The surface this nanobody covered on its target, an IDEAL domain-containing protein from Bacillales, combined a helical stretch rich in acidic side chains, hydrophobic residues on neighbouring strands, and a rim of loops. A binder for such a site had to deal with both charge and grease.

The target sequence: MYDYVSVYSDQHYSKKIRTEVIEAFFVETLHFERTSRLKFSKMICGELVTAKGISANQNGNYAFDTLDDVKEINLIEIDIPQASTGQMEDEIEEIVYAIAKEFSWIVDLRE

The starting nanobody: DVQLVESGGGLVQPGGSLRLSCAYSGSTSSIRQVDWYRQAPGKERELVAGIVTFASTGADSTNYADSVKGRFTISRDSAKNTVYLQMNSLKPEDTAVYYCNALSLRRIGGGSYWGQGTQVTVSS

Predicted complex (target, then binder):
Amino acid sequence: MYDYVSVYSDQHYSKKIRTEVIEAFFVETLHFERTSRLKFSKMICGELVTAKGISANQNGNYAFDTLDDVKEINLIEIDIPQASTGQMEDEIEEIVYAIAKEFSWIVDLRE
Amino acid sequence: DVQLVESGGGLVQPGGSLRLSCAYSGSTSSIRQVDWYRQAPGKERELVAGIVTFASTGADSTNYADSVKGRFTISRDSAKNTVYLQMNSLKPEDTAVYYCNALSLRRIGGGSYWGQGTQVTVSS
Repeated sequence: MYDYVSVYSDQHYSKKIRTEVIEAFFVETLHFERTSRLKFSKMICGELVTAKGISANQNGNYAFDTLDDVKEINLIEIDIPQASTGQMEDEIEEIVYAIAKEFSWIVDLRE
Repeated sequence: DVQLVESGGGLVQPGGSLRLSCAYSGSTSSIRQVDWYRQAPGKERELVAGIVTFASTGADSTNYADSVKGRFTISRDSAKNTVYLQMNSLKPEDTAVYYCNALSLRRIGGGSYWGQGTQVTVSS
């Protein structure tokens, strides 16, 4: 069982997208609320789904306290609520793969 | 649980073609993403091609490693729960064990699932 879904630029985390592009996509296209810089939330089927944008190194690692000055990102993490239903899971999957398609990024399950 | 079985590997001359199949079964109602990986002797496993099917439209989105673009084609027959990798213009460097990988984002029965692999050997 996994705690979140990762959507990232490529196998080596080598390409980045500007923060403002990511934030506009989440707010304007995916209809998330921006709760702070690179942090987003949305109510889906009665549960709060959260996501964050991250600048990761070539191995996919990052320091959690570095988000305030991040100008570009190569990783998005989406937290999956523990109490998931089939309808909720369908909506989350569509969001995840829409992000991946928009930026030509890869989806995986990272702990 | 999801089970995957690869088939279609074999020995082929350079410039030849092979078509790999990945049949997936079990708790598969929401398998949207299926990928092909390969691992050559002494090397790390690498992503070759991936396919994602969108539930809202039924449309597929594909991606390829640079080393195989224009030579390999991934496709999916959802009615048969099967993903194919058409490999054309094969080169000796394509020699590897090829694995399919299915990703399920469901909380129950979700995860990353692997087949046991099929050998492809390209030799003159």

All structures and binding effects described here were predicted by computation, and none was measured. Residues are numbered sequentially along each chain, without an antibody numbering scheme.

At the start, the binder's Arg32 in CDR1 and Arg106 in CDR3 met the acidic patch around target Glu93. Its Leu103 and Leu105 lay against the strands, while CDR2 rested on target Tyr97. Each candidate was made from the best design so far, the incumbent, and compared with it.

The first candidate carried Phe54His in CDR2, which was expected to lower affinity for the target sharply. The phenylalanine had rested against target Tyr97 and Lys101, and with histidine the binder could not be placed reliably. Histidine keeps a ring but is smaller and more polar, so it may have been a poor partner for the tyrosine and the lysine's hydrocarbon stem.

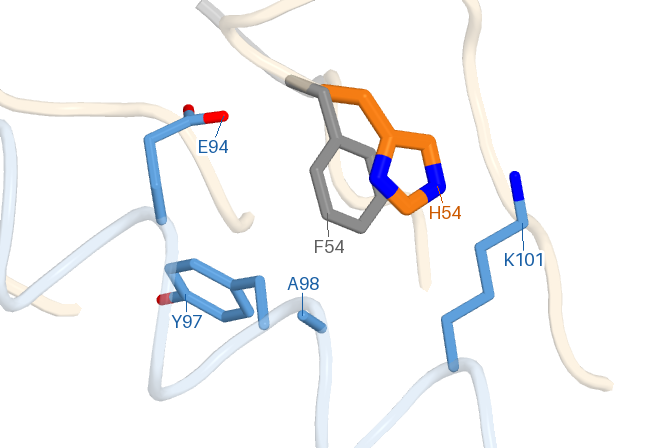
Phe54His is overlaid on the incumbent's pose near target Tyr97 and Lys101, with the old side chain gray, the new one orange and target residues blue. In every panel, a dashed line is a polar contact in that particular model; only those that persist from model to model count as bonds in the text.

Ala55Phe and Ala59Asp, both in CDR2, left the binder about on par with the incumbent in predicted binding. Position 55 hydrogen-bonded to target Glu94 through its backbone, which phenylalanine did just as alanine had. Position 59 had no lasting contact in either form. Neither new side chain seemed to find a partner, and neither was kept.

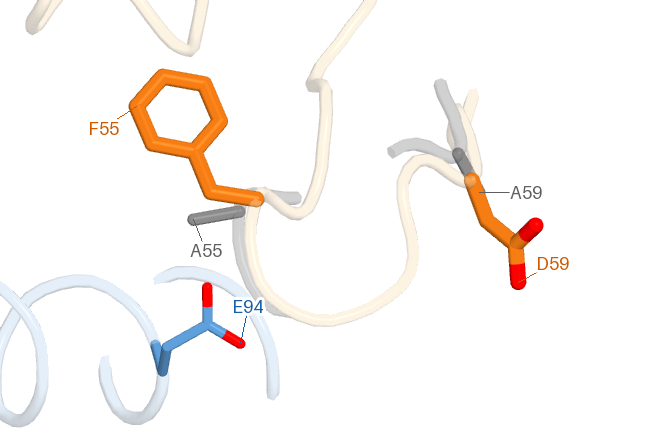
Ala55Phe and Ala59Asp are shown with target Glu94.

The form with Phe54Gly in CDR2 and Ile108Arg in CDR3 was modelled to grip the target far less tightly. Glycine removed the ring that had lain on target Tyr97 and Lys101, while arginine replaced an isoleucine that only grazed target Glu89. A positive charge near that acid might look attractive, but no dependable pose emerged, and the damage could not be assigned to either edit.

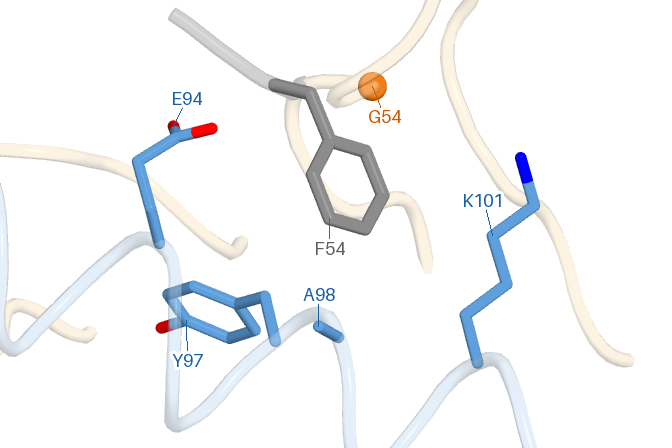
Phe54Gly is drawn on the incumbent's pose beside target Tyr97 and Lys101.

After Leu105Met in CDR3, the binder was predicted to hold on more loosely than the incumbent did. Leucine had nestled among target Val5, Glu93, Val96, Tyr97 and Leu109, with its backbone hydrogen-bonded to Tyr2. Methionine kept much of this but lost Leu109 and the hydrogen bond, although binder Phe54 gained contact with target Glu94. Branched leucine probably filled this largely hydrophobic spot better than a flexible, unbranched chain.

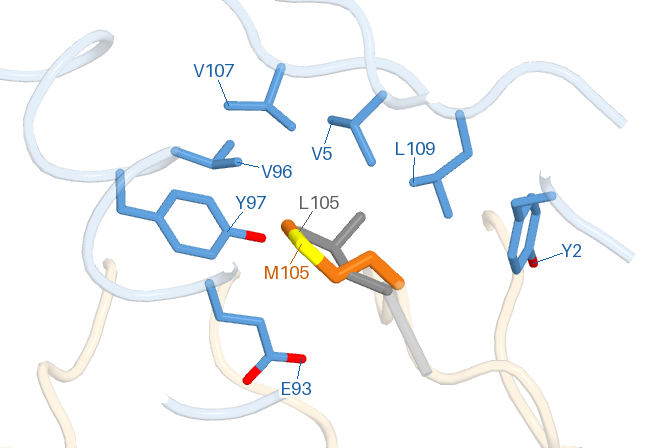
Leu105Met is shown among target Tyr2, Val5, Glu93, Val96, Tyr97 and Leu109.

When Ser29Tyr was introduced into CDR1, computed binding held roughly steady. Neither residue engaged the target consistently. Elsewhere, binder Arg32 gained a hydrogen bond to the backbone of target Asp90 and contact with Glu94, and binder Arg107 bonded to the backbone of target Gln82. These additions brought no clear benefit, so serine stayed.

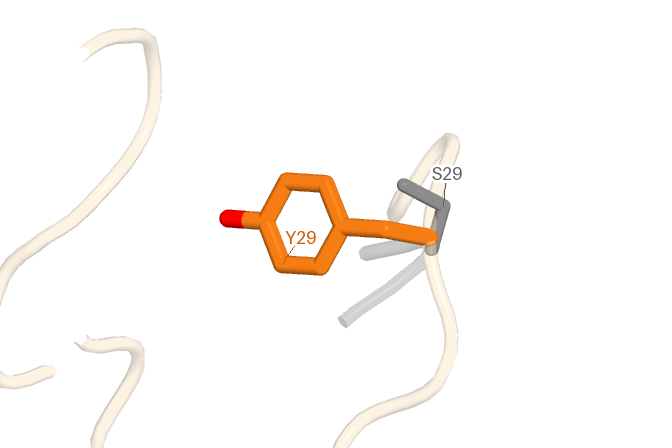
Ser29Tyr is shown with no target residue close enough to draw.

Arg32Met in CDR1 together with Gly111Met in CDR3 was expected to lower affinity greatly. Arg32 had leaned on target Glu93 and Tyr97 and formed a salt bridge with the former, while Gly111 just brushed target Leu109. The candidate had no trustworthy pose. Lost charge or new bulk in place of glycine could each have been responsible.

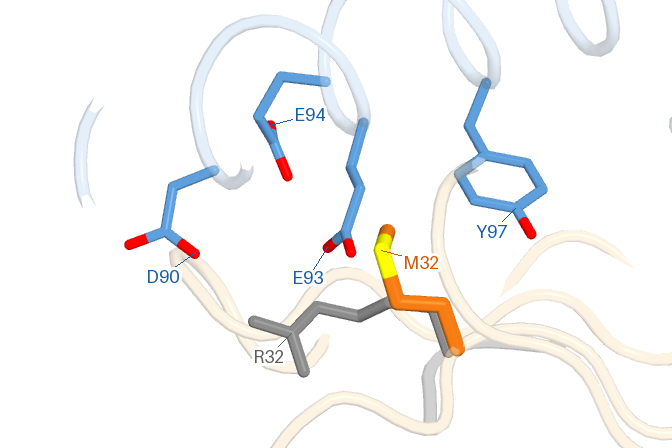
Arg32Met is overlaid on the incumbent's pose near target Asp90, Glu93, Glu94 and Tyr97.

In terms of predicted binding, Phe54Leu made the binder inferior to the incumbent. Leucine gave up the ring's contacts with target Tyr97 and Lys101 and merely skimmed Glu94. Binder Arg106 also lost its salt bridge to target Glu93, though binder Arg107 gained a hydrogen bond to target Ser84. Being hydrophobic was apparently not enough to do the ring's job.

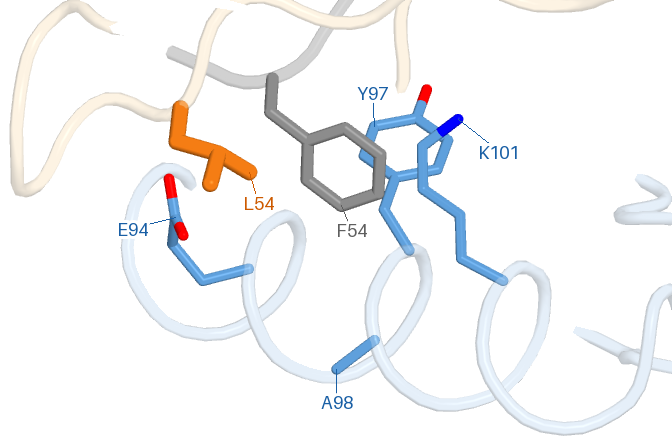
Phe54Leu is shown with target Glu94, Tyr97, Ala98 and Lys101.

The form combining Arg32Met and Phe54Gly was modelled to grip the target more tightly, and it became the incumbent. Met32 gave up the salt bridge but stayed against target Glu93 and Tyr97 and also reached Val96, a natural partner for a nonpolar chain. Gly54 only grazed target Glu94 and Tyr97. Around them, binder Gln33 and Val52 left Tyr97 to settle against target Val107 and Ala100 respectively, and framework Leu47 met target Gln11.

Both edits had appeared in earlier losing pairs. Either their former partners did the harm, or these two needed each other for the interface to rearrange.

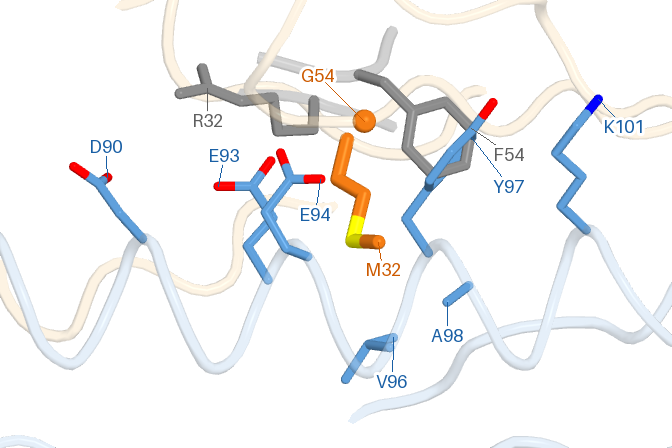
Arg32Met and Phe54Gly are shown with target Glu93, Glu94, Val96, Tyr97 and Lys101.

After Met32Arg and Gln33Leu in CDR1, the binder was predicted to hold on far more loosely than the new incumbent did. The restored arginine formed salt bridges with target Glu93 and Glu94. Leu33 lay on target Tyr97, whereas glutamine had touched Val107 and hydrogen-bonded to its backbone, which a leucine side chain cannot do. The pose shifted, and the binder's Leu47 and Val52 lost their holds on target Gln11 and Ala100. The salt bridges apparently could not compensate.

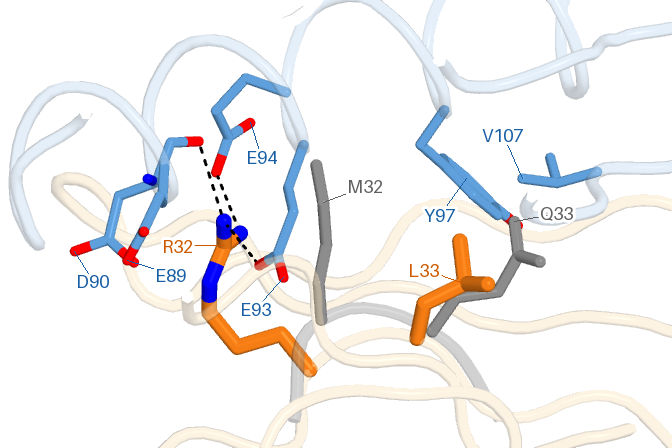
Met32Arg and Gln33Leu are shown near target Glu93, Glu94, Tyr97 and Val107, with the old binder laid onto the new pose.

When Gln33Trp in CDR1 and Ala55His in CDR2 were introduced, computed binding declined steeply. Ala55 had sat against target Glu93 with its backbone bonded to Glu94, and Gln33 had held target Val107. No reliable pose showed what replaced those contacts. Both edits added bulk at the interface, so crowding at either site was plausible.

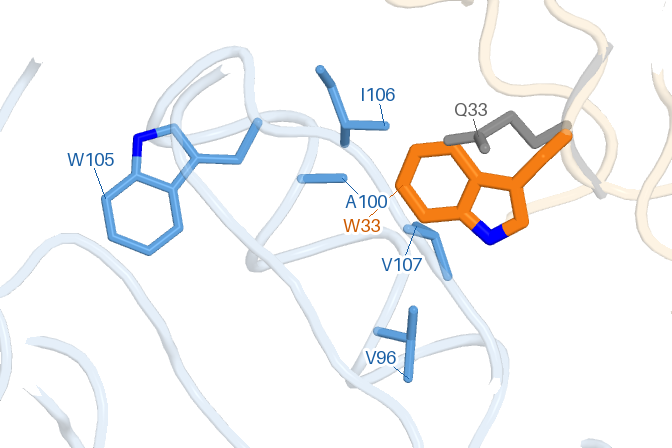
Gln33Trp is drawn on the incumbent's pose near target Val96, Ala100, Trp105, Ile106 and Val107.

Gln33Leu paired with Arg106Lys in CDR3 was expected to weaken affinity severely. Arg106 had formed salt bridges with target Glu89, Asp90 and Glu93 and a hydrogen bond to the backbone of Gly86. Lysine keeps the charge but lacks the broad, flat tip that lets arginine serve several partners. With no dependable pose and Gln33 also gone, its share of the loss remained unknown.

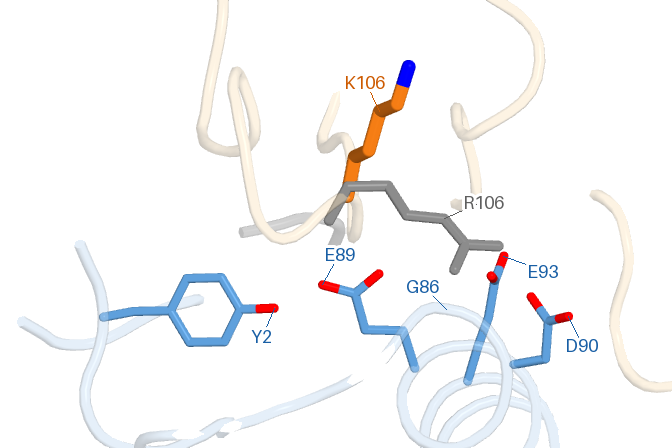
Arg106Lys is overlaid on the incumbent's pose among target Gly86, Glu89, Asp90 and Glu93.

Arg106Gln and Arg107Leu made the binder far inferior to the incumbent in predicted binding. Arg107 had touched target Met1 and Gln82 and hydrogen-bonded to Ser84 and the backbones of Tyr2, Ile80 and Pro81. Leucine's side chain offers no such bonds, and glutamine at 106 cannot form salt bridges. The candidate could not be placed with confidence, plausibly because CDR3 had lost so much positive charge beside an acidic patch.

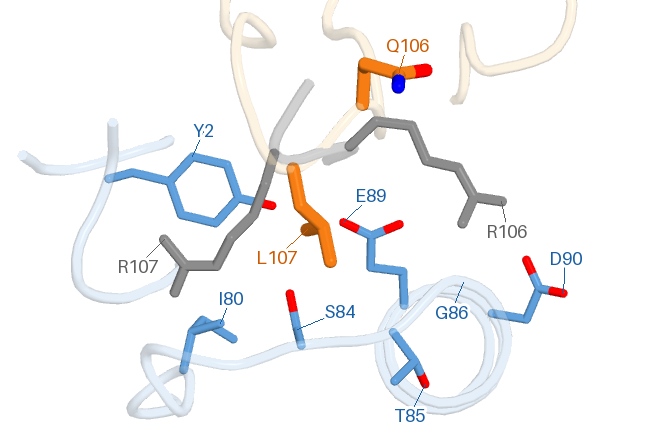
Arg106Gln and Arg107Leu are drawn on the incumbent's pose near target Tyr2, Ser84, Glu89 and Asp90.

The Ser104Ile form of the binder was modelled to grip more tightly, and this CDR3 edit was carried forward. Serine had lightly touched target Tyr2 and Leu109, and isoleucine only brushed Leu109. The backbones of binder Ala55 and Ser56 lost hydrogen bonds to target Glu94, as did that of Leu105 to target Tyr2. The contacts did not explain the gain, though a branched residue may have steadied the loop.

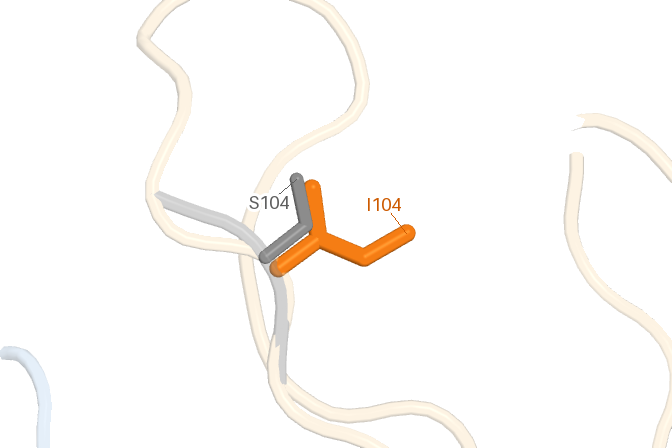
Ser104Ile is shown with no target residue within drawing distance.

After Gln33Met, the binder was predicted to hold on much more loosely than the incumbent did. Methionine touched target Tyr97, Ala100, Lys101 and Val107 but lost the hydrogen bond to the Val107 backbone. The pose shifted: binder Asp35 gained a salt bridge to target Lys101, while Met32 left target Glu93 and Val96. This lone edit suggested that glutamine's polar tip helped align the interface in a way extra packing could not.

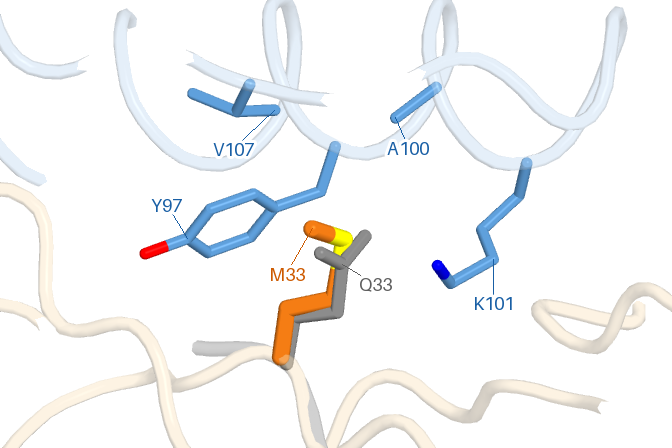
Gln33Met is shown with target Tyr97, Ala100, Lys101 and Val107, with the old binder laid onto the new pose.

When Met32Val in CDR1 and Gly110Val in CDR3 were introduced, computed binding fell sharply. No convincing pose was found. Valine may have been too short to reproduce methionine's contacts with target Glu93, Val96 and Tyr97. Gly110 had no stable target contact, but replacing it could have strained the loop.

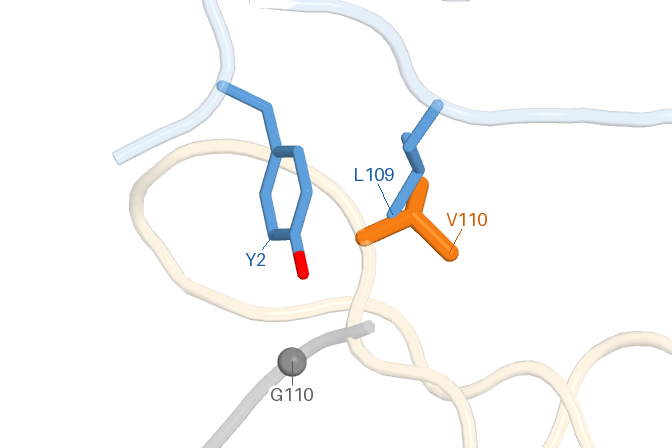
Gly110Val is overlaid on the incumbent's pose near target Tyr2 and Leu109.

Gly110Gln alone was expected to lower affinity greatly. Again the binder could not be placed reliably, although the glycine had no persistent contact to lose. The loop may have needed a backbone shape that glycine adopts easily, or lacked room for a side chain. Either reason would also fit the valine candidate.

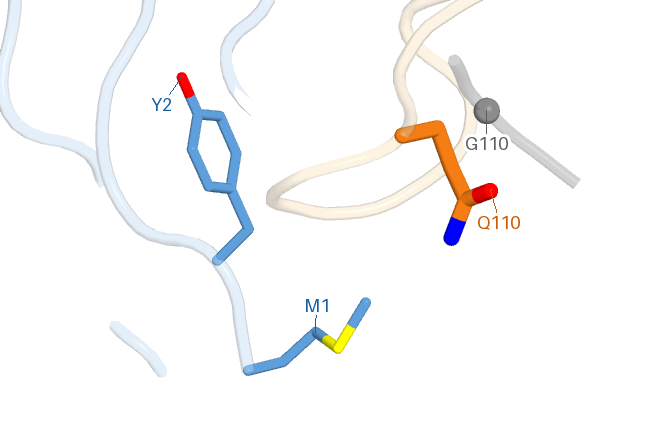
Gly110Gln is shown with target Met1 and Tyr2.

The best design overall carried Arg32Met, Phe54Gly and Ser104Ile. It was predicted to bind far better than the starting nanobody, with moderate confidence in its modelled interface.

Its sequence: DVQLVESGGGLVQPGGSLRLSCAYSGSTSSIMQVDWYRQAPGKERELVAGIVTGASTGADSTNYADSVKGRFTISRDSAKNTVYLQMNSLKPEDTAVYYCNALILRRIGGGSYWGQGTQVTVSS

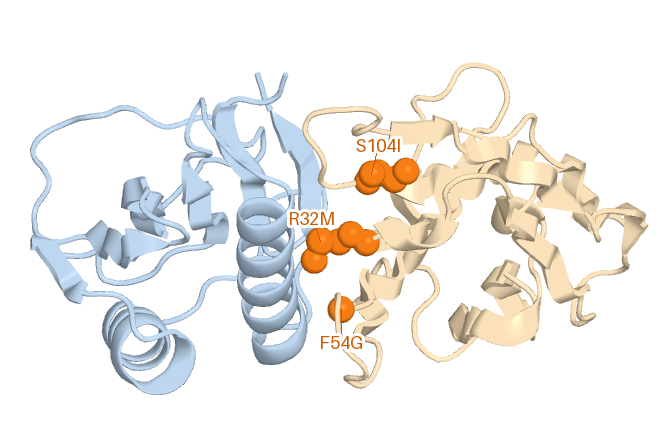
The final complex shows the target in pale blue and the binder in pale orange, with side chains that differ from the start as orange spheres.

For this target, the predictions favored a CDR3 that paired charge with hydrophobic packing: arginine at 106 for target Glu89, Asp90 and Glu93, arginine at 107 near target Ser84, and leucines at 103 and 105 against the strands. In CDR1, they favored glutamine at 33 to hydrogen-bond to the backbone of target Val107, and methionine at 32 against the helix, at least when paired with glycine at 54. Isoleucine at 104 helped despite little contact. The binder's framework extended the footprint, with Leu47 on target Gln11 and Ile106, and Asp66 paired with target Lys15.

The predictions argued against hydrophobic replacements for binder Gln33, removing both interface arginines of CDR3, methionine at 105, and giving up glycine at 110. Histidine and leucine were also poor substitutes for Phe54 in the starting design.